Researcher: The target is a response regulatory domain-containing protein from Pseudomonadota.

Target sequence: MTSATDPLASCRVLVVEDDYFLATDMRREFEASGPEVLGPVPRVEEALALIAATPRIDGAVLDVNLQEEMVYPVADALQARGVPFVFATGYEKTVIPDRYAGVKHCEKPLEAAQVAKALFA

Starting minibinder: NIIKLMIIDAMQDTLRDIKRFLLRQVKYYRKQKDKGDKEAAQIIRDLKAQLMTVFQMEDFLEANR

The two are predicted to dock like this:
């Protein structure tokens, strides 16, 4: 095992999640484990603004269905910057466009260690 | 003192477990709702009210460290 799979202090992780309880749980989970949470933000527009304003993003957790919109514009922006990310999924498997075929999925509610492994392993 | 902090840590760990259980219950009842369970929506609302209380308890414990 290498230290590269450990969620290191000073990692900056964007969280995009529209459900208050899940977003708050994710933030508390990650911050207790060491990473800094960017956001959480509930909407694509806010996530894109945060990405544009933030020079360094080390990883991201993206809820695919943000109630009235899909997260895919955020995923595209992160891919363009080379930022690794995972999709957070609920009880249903949403059909994911082929351009994200290699992106890992994590089931909600998330565990910080599981996400760190998916992002950085 | 150190003993107080150890007790608060144990209480925070227990609250985290309760919170995670409630989040999994919300997930379960969302699935039942999609299968046609007519009562699931109200159960989900009740679970979310319980979650709000648990978050408030977490805030209380953190403020009293």
């Amino acid at each position: 095992m290498t230290s590269a799979t450990d969620p290191l202090a000073s990692c900056r992780v964007l969280v995009v999640e529209d459900d208050y309880f899940l977003a708050t749980d994710m933030r508390r989970e990650f911050e207790a484990s060491g990473p800094e949470v960017l956001g959480p933000v509930p909407r694509v527009e806010e996530a894109l603004a945060l990405i544009a304003a933030t020079p360094r993003i080390d990883g991201a957790v993206l809820d695919v269905n943000l109630q009235e919109e899909m997260v895919y514009p955020v995923a595209d922006a992160l891919q363009a910057r080379g930022v690794p990310f995972v999709f957070a999924t609920g009880y249903e498997k949403t059909v994911i466009p082929d351009r994200y075929a290699g992106v890992k999925h994590c089931e909600k509610p998330l565990e910080a260690a599981q996400v760190a492994k998916a992002l950085f392993a | 003192n150190i003993i107080k902090l150890m007790i608060i840590d144990a209480m925070q760990d227990t609250l985290r477990d309760i919170k995670r259980f409630l989040l999994r219950q919300v997930k379960y009842y969302r699935k039942q709702k999609d299968k046609g369970d007519k009562e699931a929506a109200q159960i989900i609302r009740d679970l979310k009210a319980q979650l709000m209380t648990v978050f408030q308890m977490e805030d209380f414990l953190e403020a009293n460290r």

Modeller: Every structure and outcome here comes from prediction, and none is a measurement.

Researcher: The first round changes the binder with F55L. What does that phenylalanine touch?

Modeller: It sits on the binder's second helix, against target Y20, F21, T24 and R28. The variant underperforms badly in silico, so the starting design remains the template, the running best on which each change is made. No reliable pose emerges with leucine. It is hydrophobic but probably cannot cover this partly aromatic patch as a broad, flat ring does.

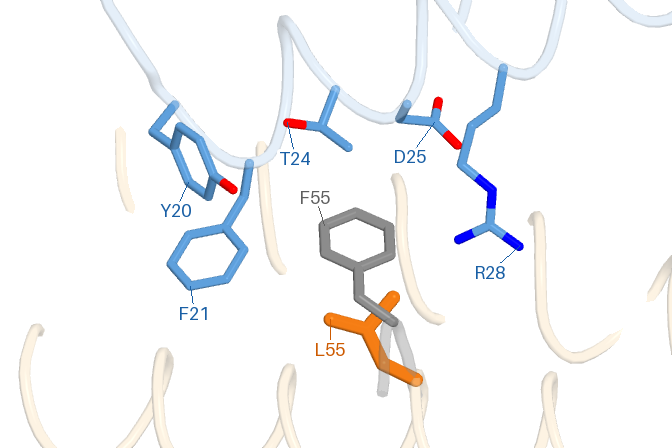
Binder change F55L beside target Y20, F21, T24 and R28, with the old side chain gray, the new one orange and target residues blue. Here and below, any dashes link polar atoms that lie close in one sampled model; the description keeps to bonds found in a majority of the models.

Researcher: What about D59N, a turn along the same helix?

Modeller: Binder D59 forms a salt bridge with target R28. The change ranks worse and is dropped. The binder's placement becomes uncertain, and since asparagine keeps roughly the same shape, the missing negative charge is the likely cause.

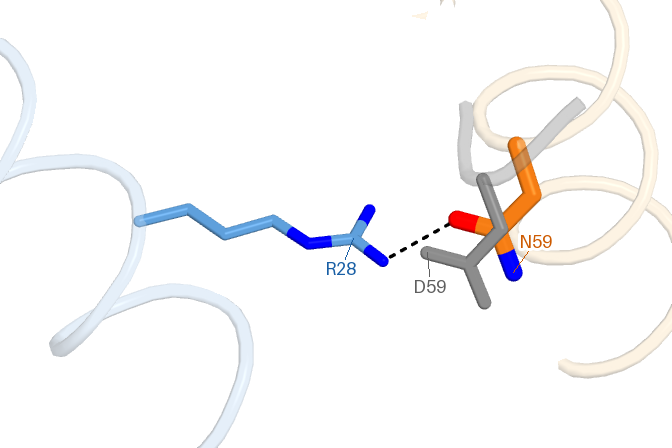
Binder change D59N beside target R28.

Researcher: On the first helix, how does R16N fare?

Modeller: Binder R16 pairs with two target glutamates, E29 and E111. This variant comes out far behind in the prediction. It has no dependable pose, but a short, neutral asparagine presumably lacks both the reach and the charge to engage those acids.

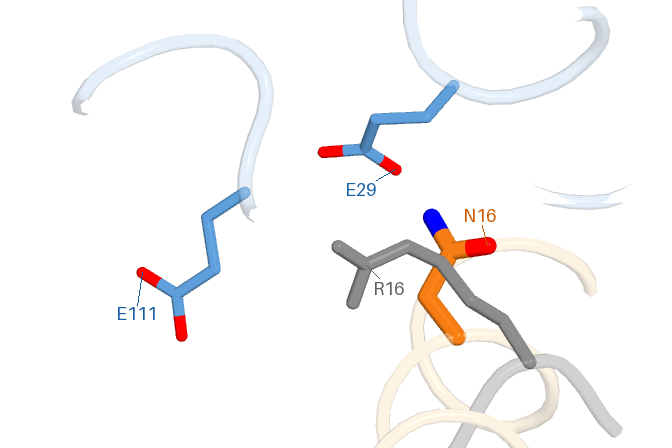
Binder change R16N with target E29 and E111.

Researcher: And R30M, further along that helix?

Modeller: Binder R30 makes a salt bridge with target D19 and rests against target Y91. The ranking is about level, and the template stays. Methionine finds no consistent partner, which suggests that the arginine's contacts bring little net benefit.

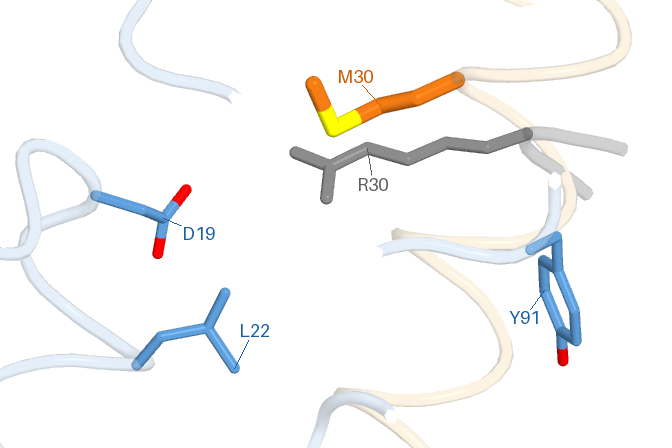
Binder change R30M near target D19, L22 and Y91.

Researcher: What happens when K27Y and L51F come together?

Modeller: On the first helix, binder K27 lies against target Y91, pairs with E107 and hydrogen-bonds to the backbone of K108. On the second, binder L51 touches target F21. The pair underperforms in silico and is set aside. There is no trustworthy pose to inspect. Either ring might be hard to accommodate, but their effects cannot be separated.

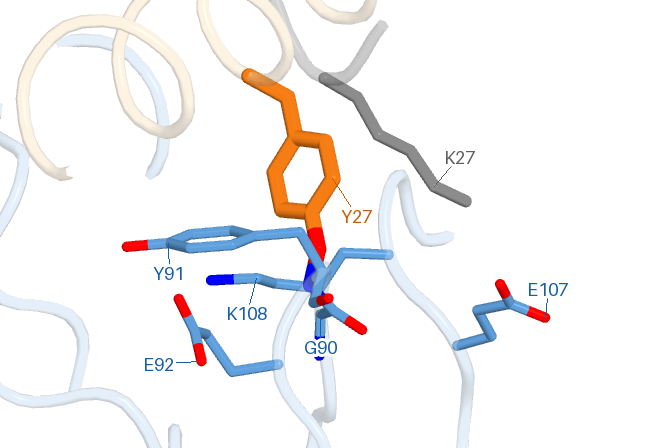
Binder change K27Y among target Y91, E92, E107 and K108.

Researcher: How about K19H with F55R?

Modeller: Binder K19, on the first helix, forms a salt bridge with target D25, while binder F55 covers the patch around target Y20 and F21. Together the changes rank far worse. The prediction cannot place the binder with confidence. A mostly neutral histidine could weaken the salt bridge, and arginine would bring positive charge near target R28, so either or both may be responsible.

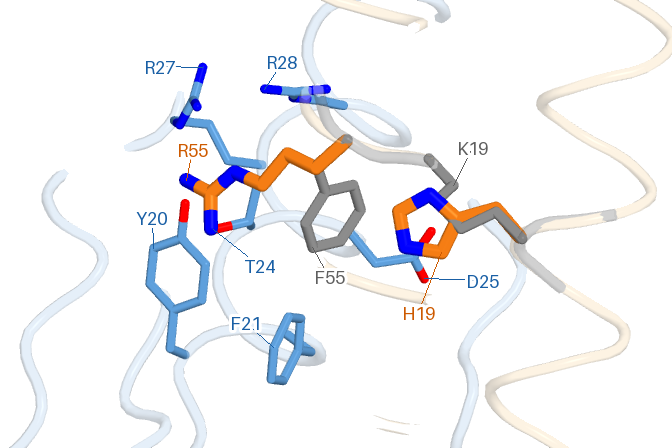
Binder changes F55R and K19H, laid onto the earlier design's pose, with target Y20, F21, D25 and R28.

Researcher: What do R30Q and K48Q do as a pair?

Modeller: Binder R30 contacts target D19 and Y91, and binder K48, on the second helix, leans on target F21. The modelled interface improves, and this variant becomes the template. Q30 only grazes the same partners, Q48 still meets target F21, and binder R20 loses its salt bridge to target E111. Those contacts do not explain the gain. Trimming positive charge from a very basic binder may help, but neither change can be credited alone.

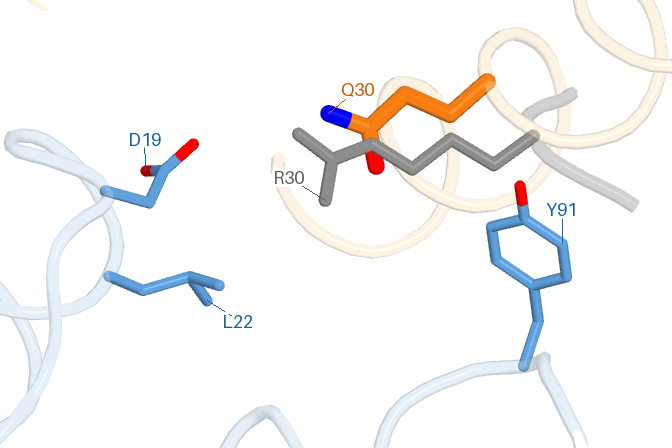
Binder change R30Q near target D19, L22 and Y91.

Researcher: On that template, what comes of K31L with L51F?

Modeller: Binder K31, on the first helix, lies against target Y91, and binder L51 against target F21. The variant falls far behind in the prediction, with no settled pose. L51F now appears in two unfavorable pairs, which hints at crowding near target F21, though it is not tested alone.

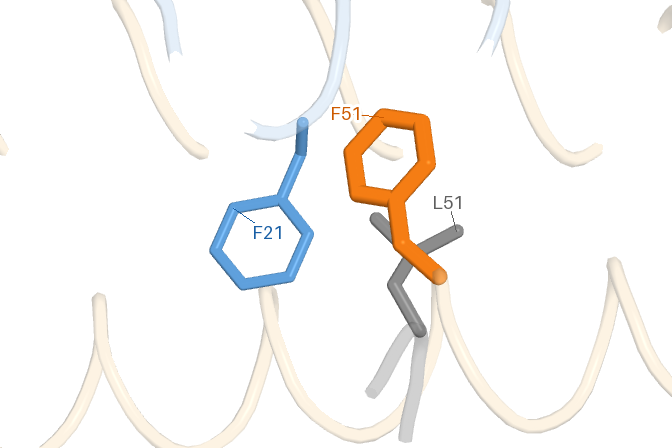
Binder change L51F beside target F21.

Researcher: And F55L, now with both glutamines in place?

Modeller: Binder F55 still contacts target Y20, F21, T24 and R28, and here also has a backbone hydrogen bond to R28. Leucine again ranks far worse. The pose is once more unreliable, suggesting that this template depends on the ring too.

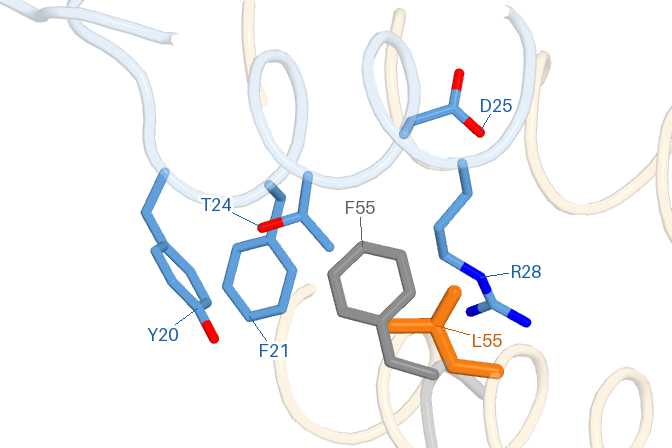
Binder change F55L with target Y20, F21, T24, D25 and R28.

Researcher: What does the round with Q30I show?

Modeller: Binder Q30 only brushes target D19 and Y91. The change underperforms by a wide margin in silico, so glutamine stays. No convincing pose remains, and such light contacts hardly explain the drop. Methionine is tolerated here in the starting design, so hydrophobicity alone is an unlikely cause. Isoleucine's branching next to the backbone may fit poorly.

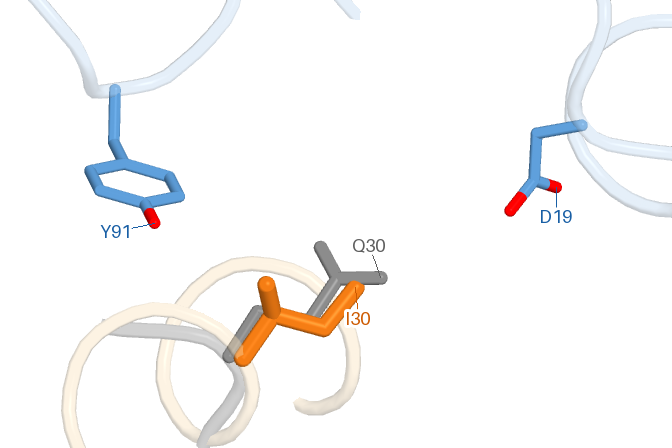
Binder change Q30I, laid onto the earlier design's pose, near target D19 and Y91.

Researcher: How does K27L compare?

Modeller: Binder K27 has its contact with target Y91, its salt bridge to E107 and its hydrogen bond to the K108 backbone. Leucine comes out ahead in the prediction and joins the template. It nestles against target L22 and K108, while binder L23 gains contact with target L22 and binder K31 with target E92. Binder M52 loses touch with target Y20. Nonpolar packing here is plausibly worth more than polar bonds that compete with water.

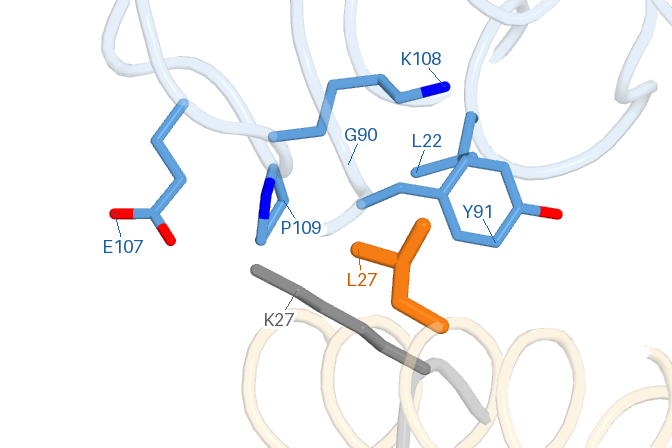
Binder change K27L among target L22, Y91, E107, K108 and P109.

Researcher: What about D34W, toward the end of the first helix?

Modeller: Binder D34 hydrogen-bonds to target Y91. The ranking is essentially unchanged, so aspartate stays. Tryptophan merely skims target N65 and E92, apparently finding nowhere to bury its large ring.

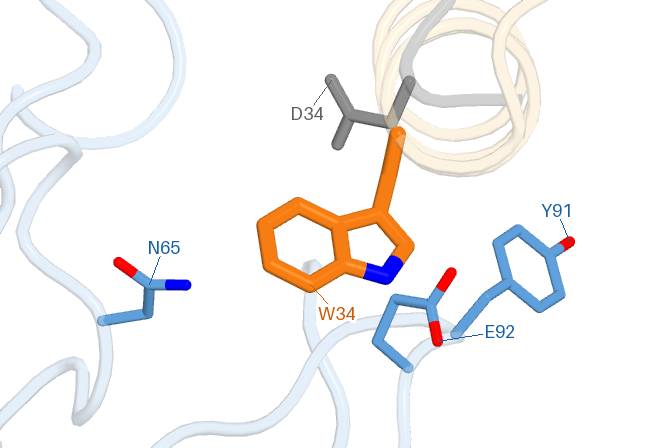
Binder change D34W near target N65, Y91 and E92.

Researcher: And K19R?

Modeller: Binder K19 pairs with target D25. This variant outperforms the template in silico and replaces it. R19 keeps that salt bridge, adds one to target E29 and lies against target R28. Nearby, binder R20 shifts from target P109 toward D25 and E29, and binder L27 from target K108 to P109. Arginine's longer reach and broad charged tip probably let it span both acids.

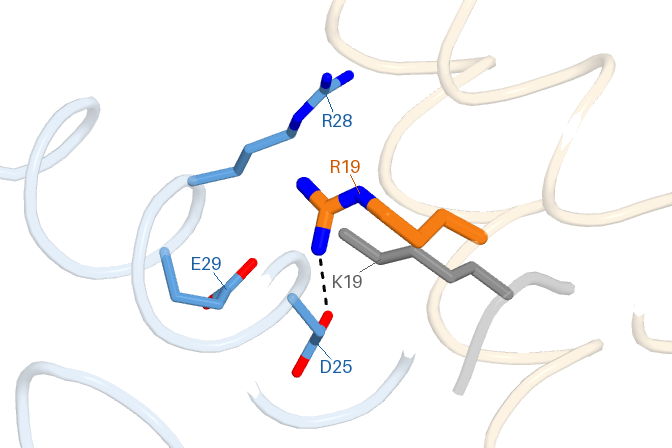
Binder change K19R with target D25, R28 and E29.

Researcher: What happens with L27E?

Modeller: Binder L27 now rests on target L22 and P109. The modelled interface deteriorates, and leucine is kept. Glutamate makes only glancing contact with target Y91, K108 and P109, and binder L23 loses target L22. With lysine also ranking below leucine, this spot seems to prefer an aliphatic side chain to either charge.

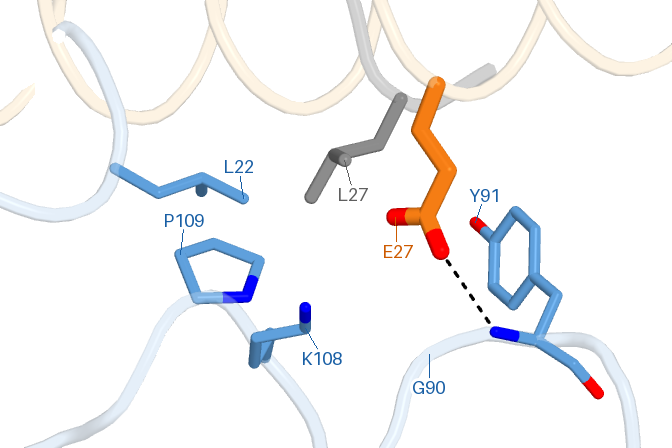
Binder change L27E among target L22, Y91, K108 and P109.

Researcher: How does L51M fare?

Modeller: Binder L51 sits against target F21. The two designs rank about equally, leaving the template as it is. Methionine keeps that contact, although binder L23 loses its own with target F21. A flexible nonpolar chain of similar size appears to serve about as well.

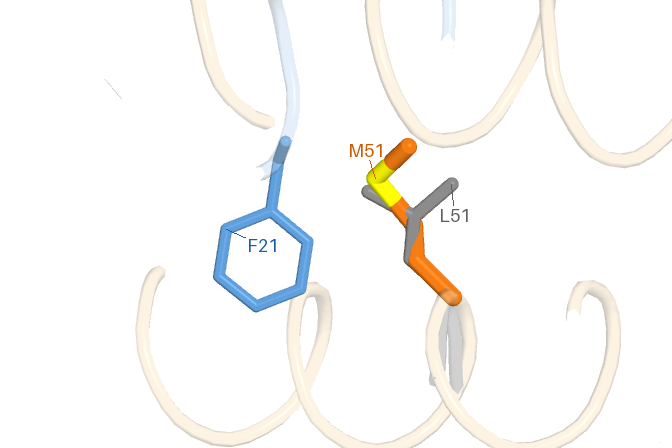
Binder change L51M beside target F21.

Researcher: And F55H?

Modeller: Binder F55 covers target Y20, F21, T24 and R28, with the backbone hydrogen bond to R28. Histidine ranks far worse and is not kept. It still touches target Y20, F21 and T24 but loses R28. Binder L23 and L27 also leave target P109, and binder M52 leaves target Y20, despite new contacts from binder L27 to target K108 and binder Q30 to target Y91. A smaller, more polar ring probably seats the whole binder less well.

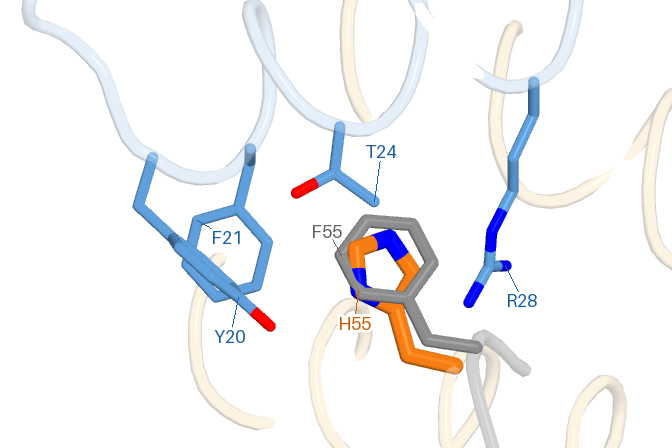
Binder change F55H with target Y20, F21, T24 and R28.

Researcher: Which design is best overall?

Modeller: The one carrying K19R, K27L, R30Q and K48Q. It ranks far better than the start, and its interface is predicted with confidence.

Its sequence: NIIKLMIIDAMQDTLRDIRRFLLRQVLYYQKQKDKGDKEAAQIIRDLQAQLMTVFQMEDFLEANR

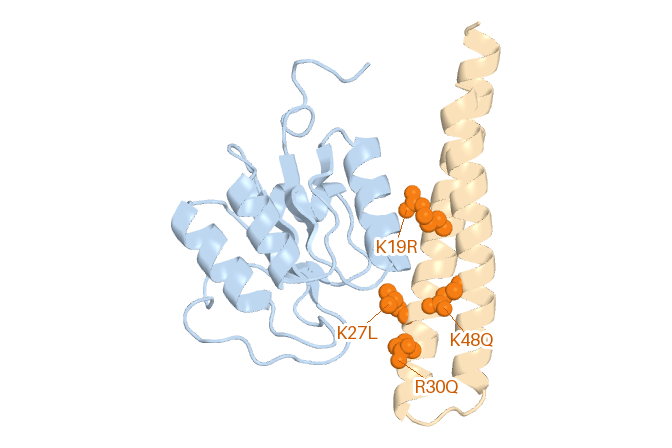
The whole final complex, with the target pale blue, the binder pale orange and side chains that differ from the start as orange spheres.

Researcher: What does this target want from a binder?

Modeller: The predictions favor a nonpolar center bordered by matched charges. At the center, binder position 55 does best with phenylalanine against target Y20, F21, T24 and R28. Binder L23 and L27 cover target L22 and P109, while leucine or methionine at binder position 51 meets target F21.

Around that center, the predictions favor arginines at binder positions 16 and 19, facing the acidic patch of target D25 and E29, and a negative charge at binder position 59 for target R28. Binder R20, R24, M52 and E58 also make modelled contacts, but no round tests them. Glutamines at binder positions 30 and 48 are favored as a pair.

On the binder, the predictions argue against leucine or histidine at 55, asparagine at 16 or 59, a charge at 27 and isoleucine at 30. Phenylalanine at 51 is suspect, though only from paired changes, and tryptophan at 34 brings no predicted gain.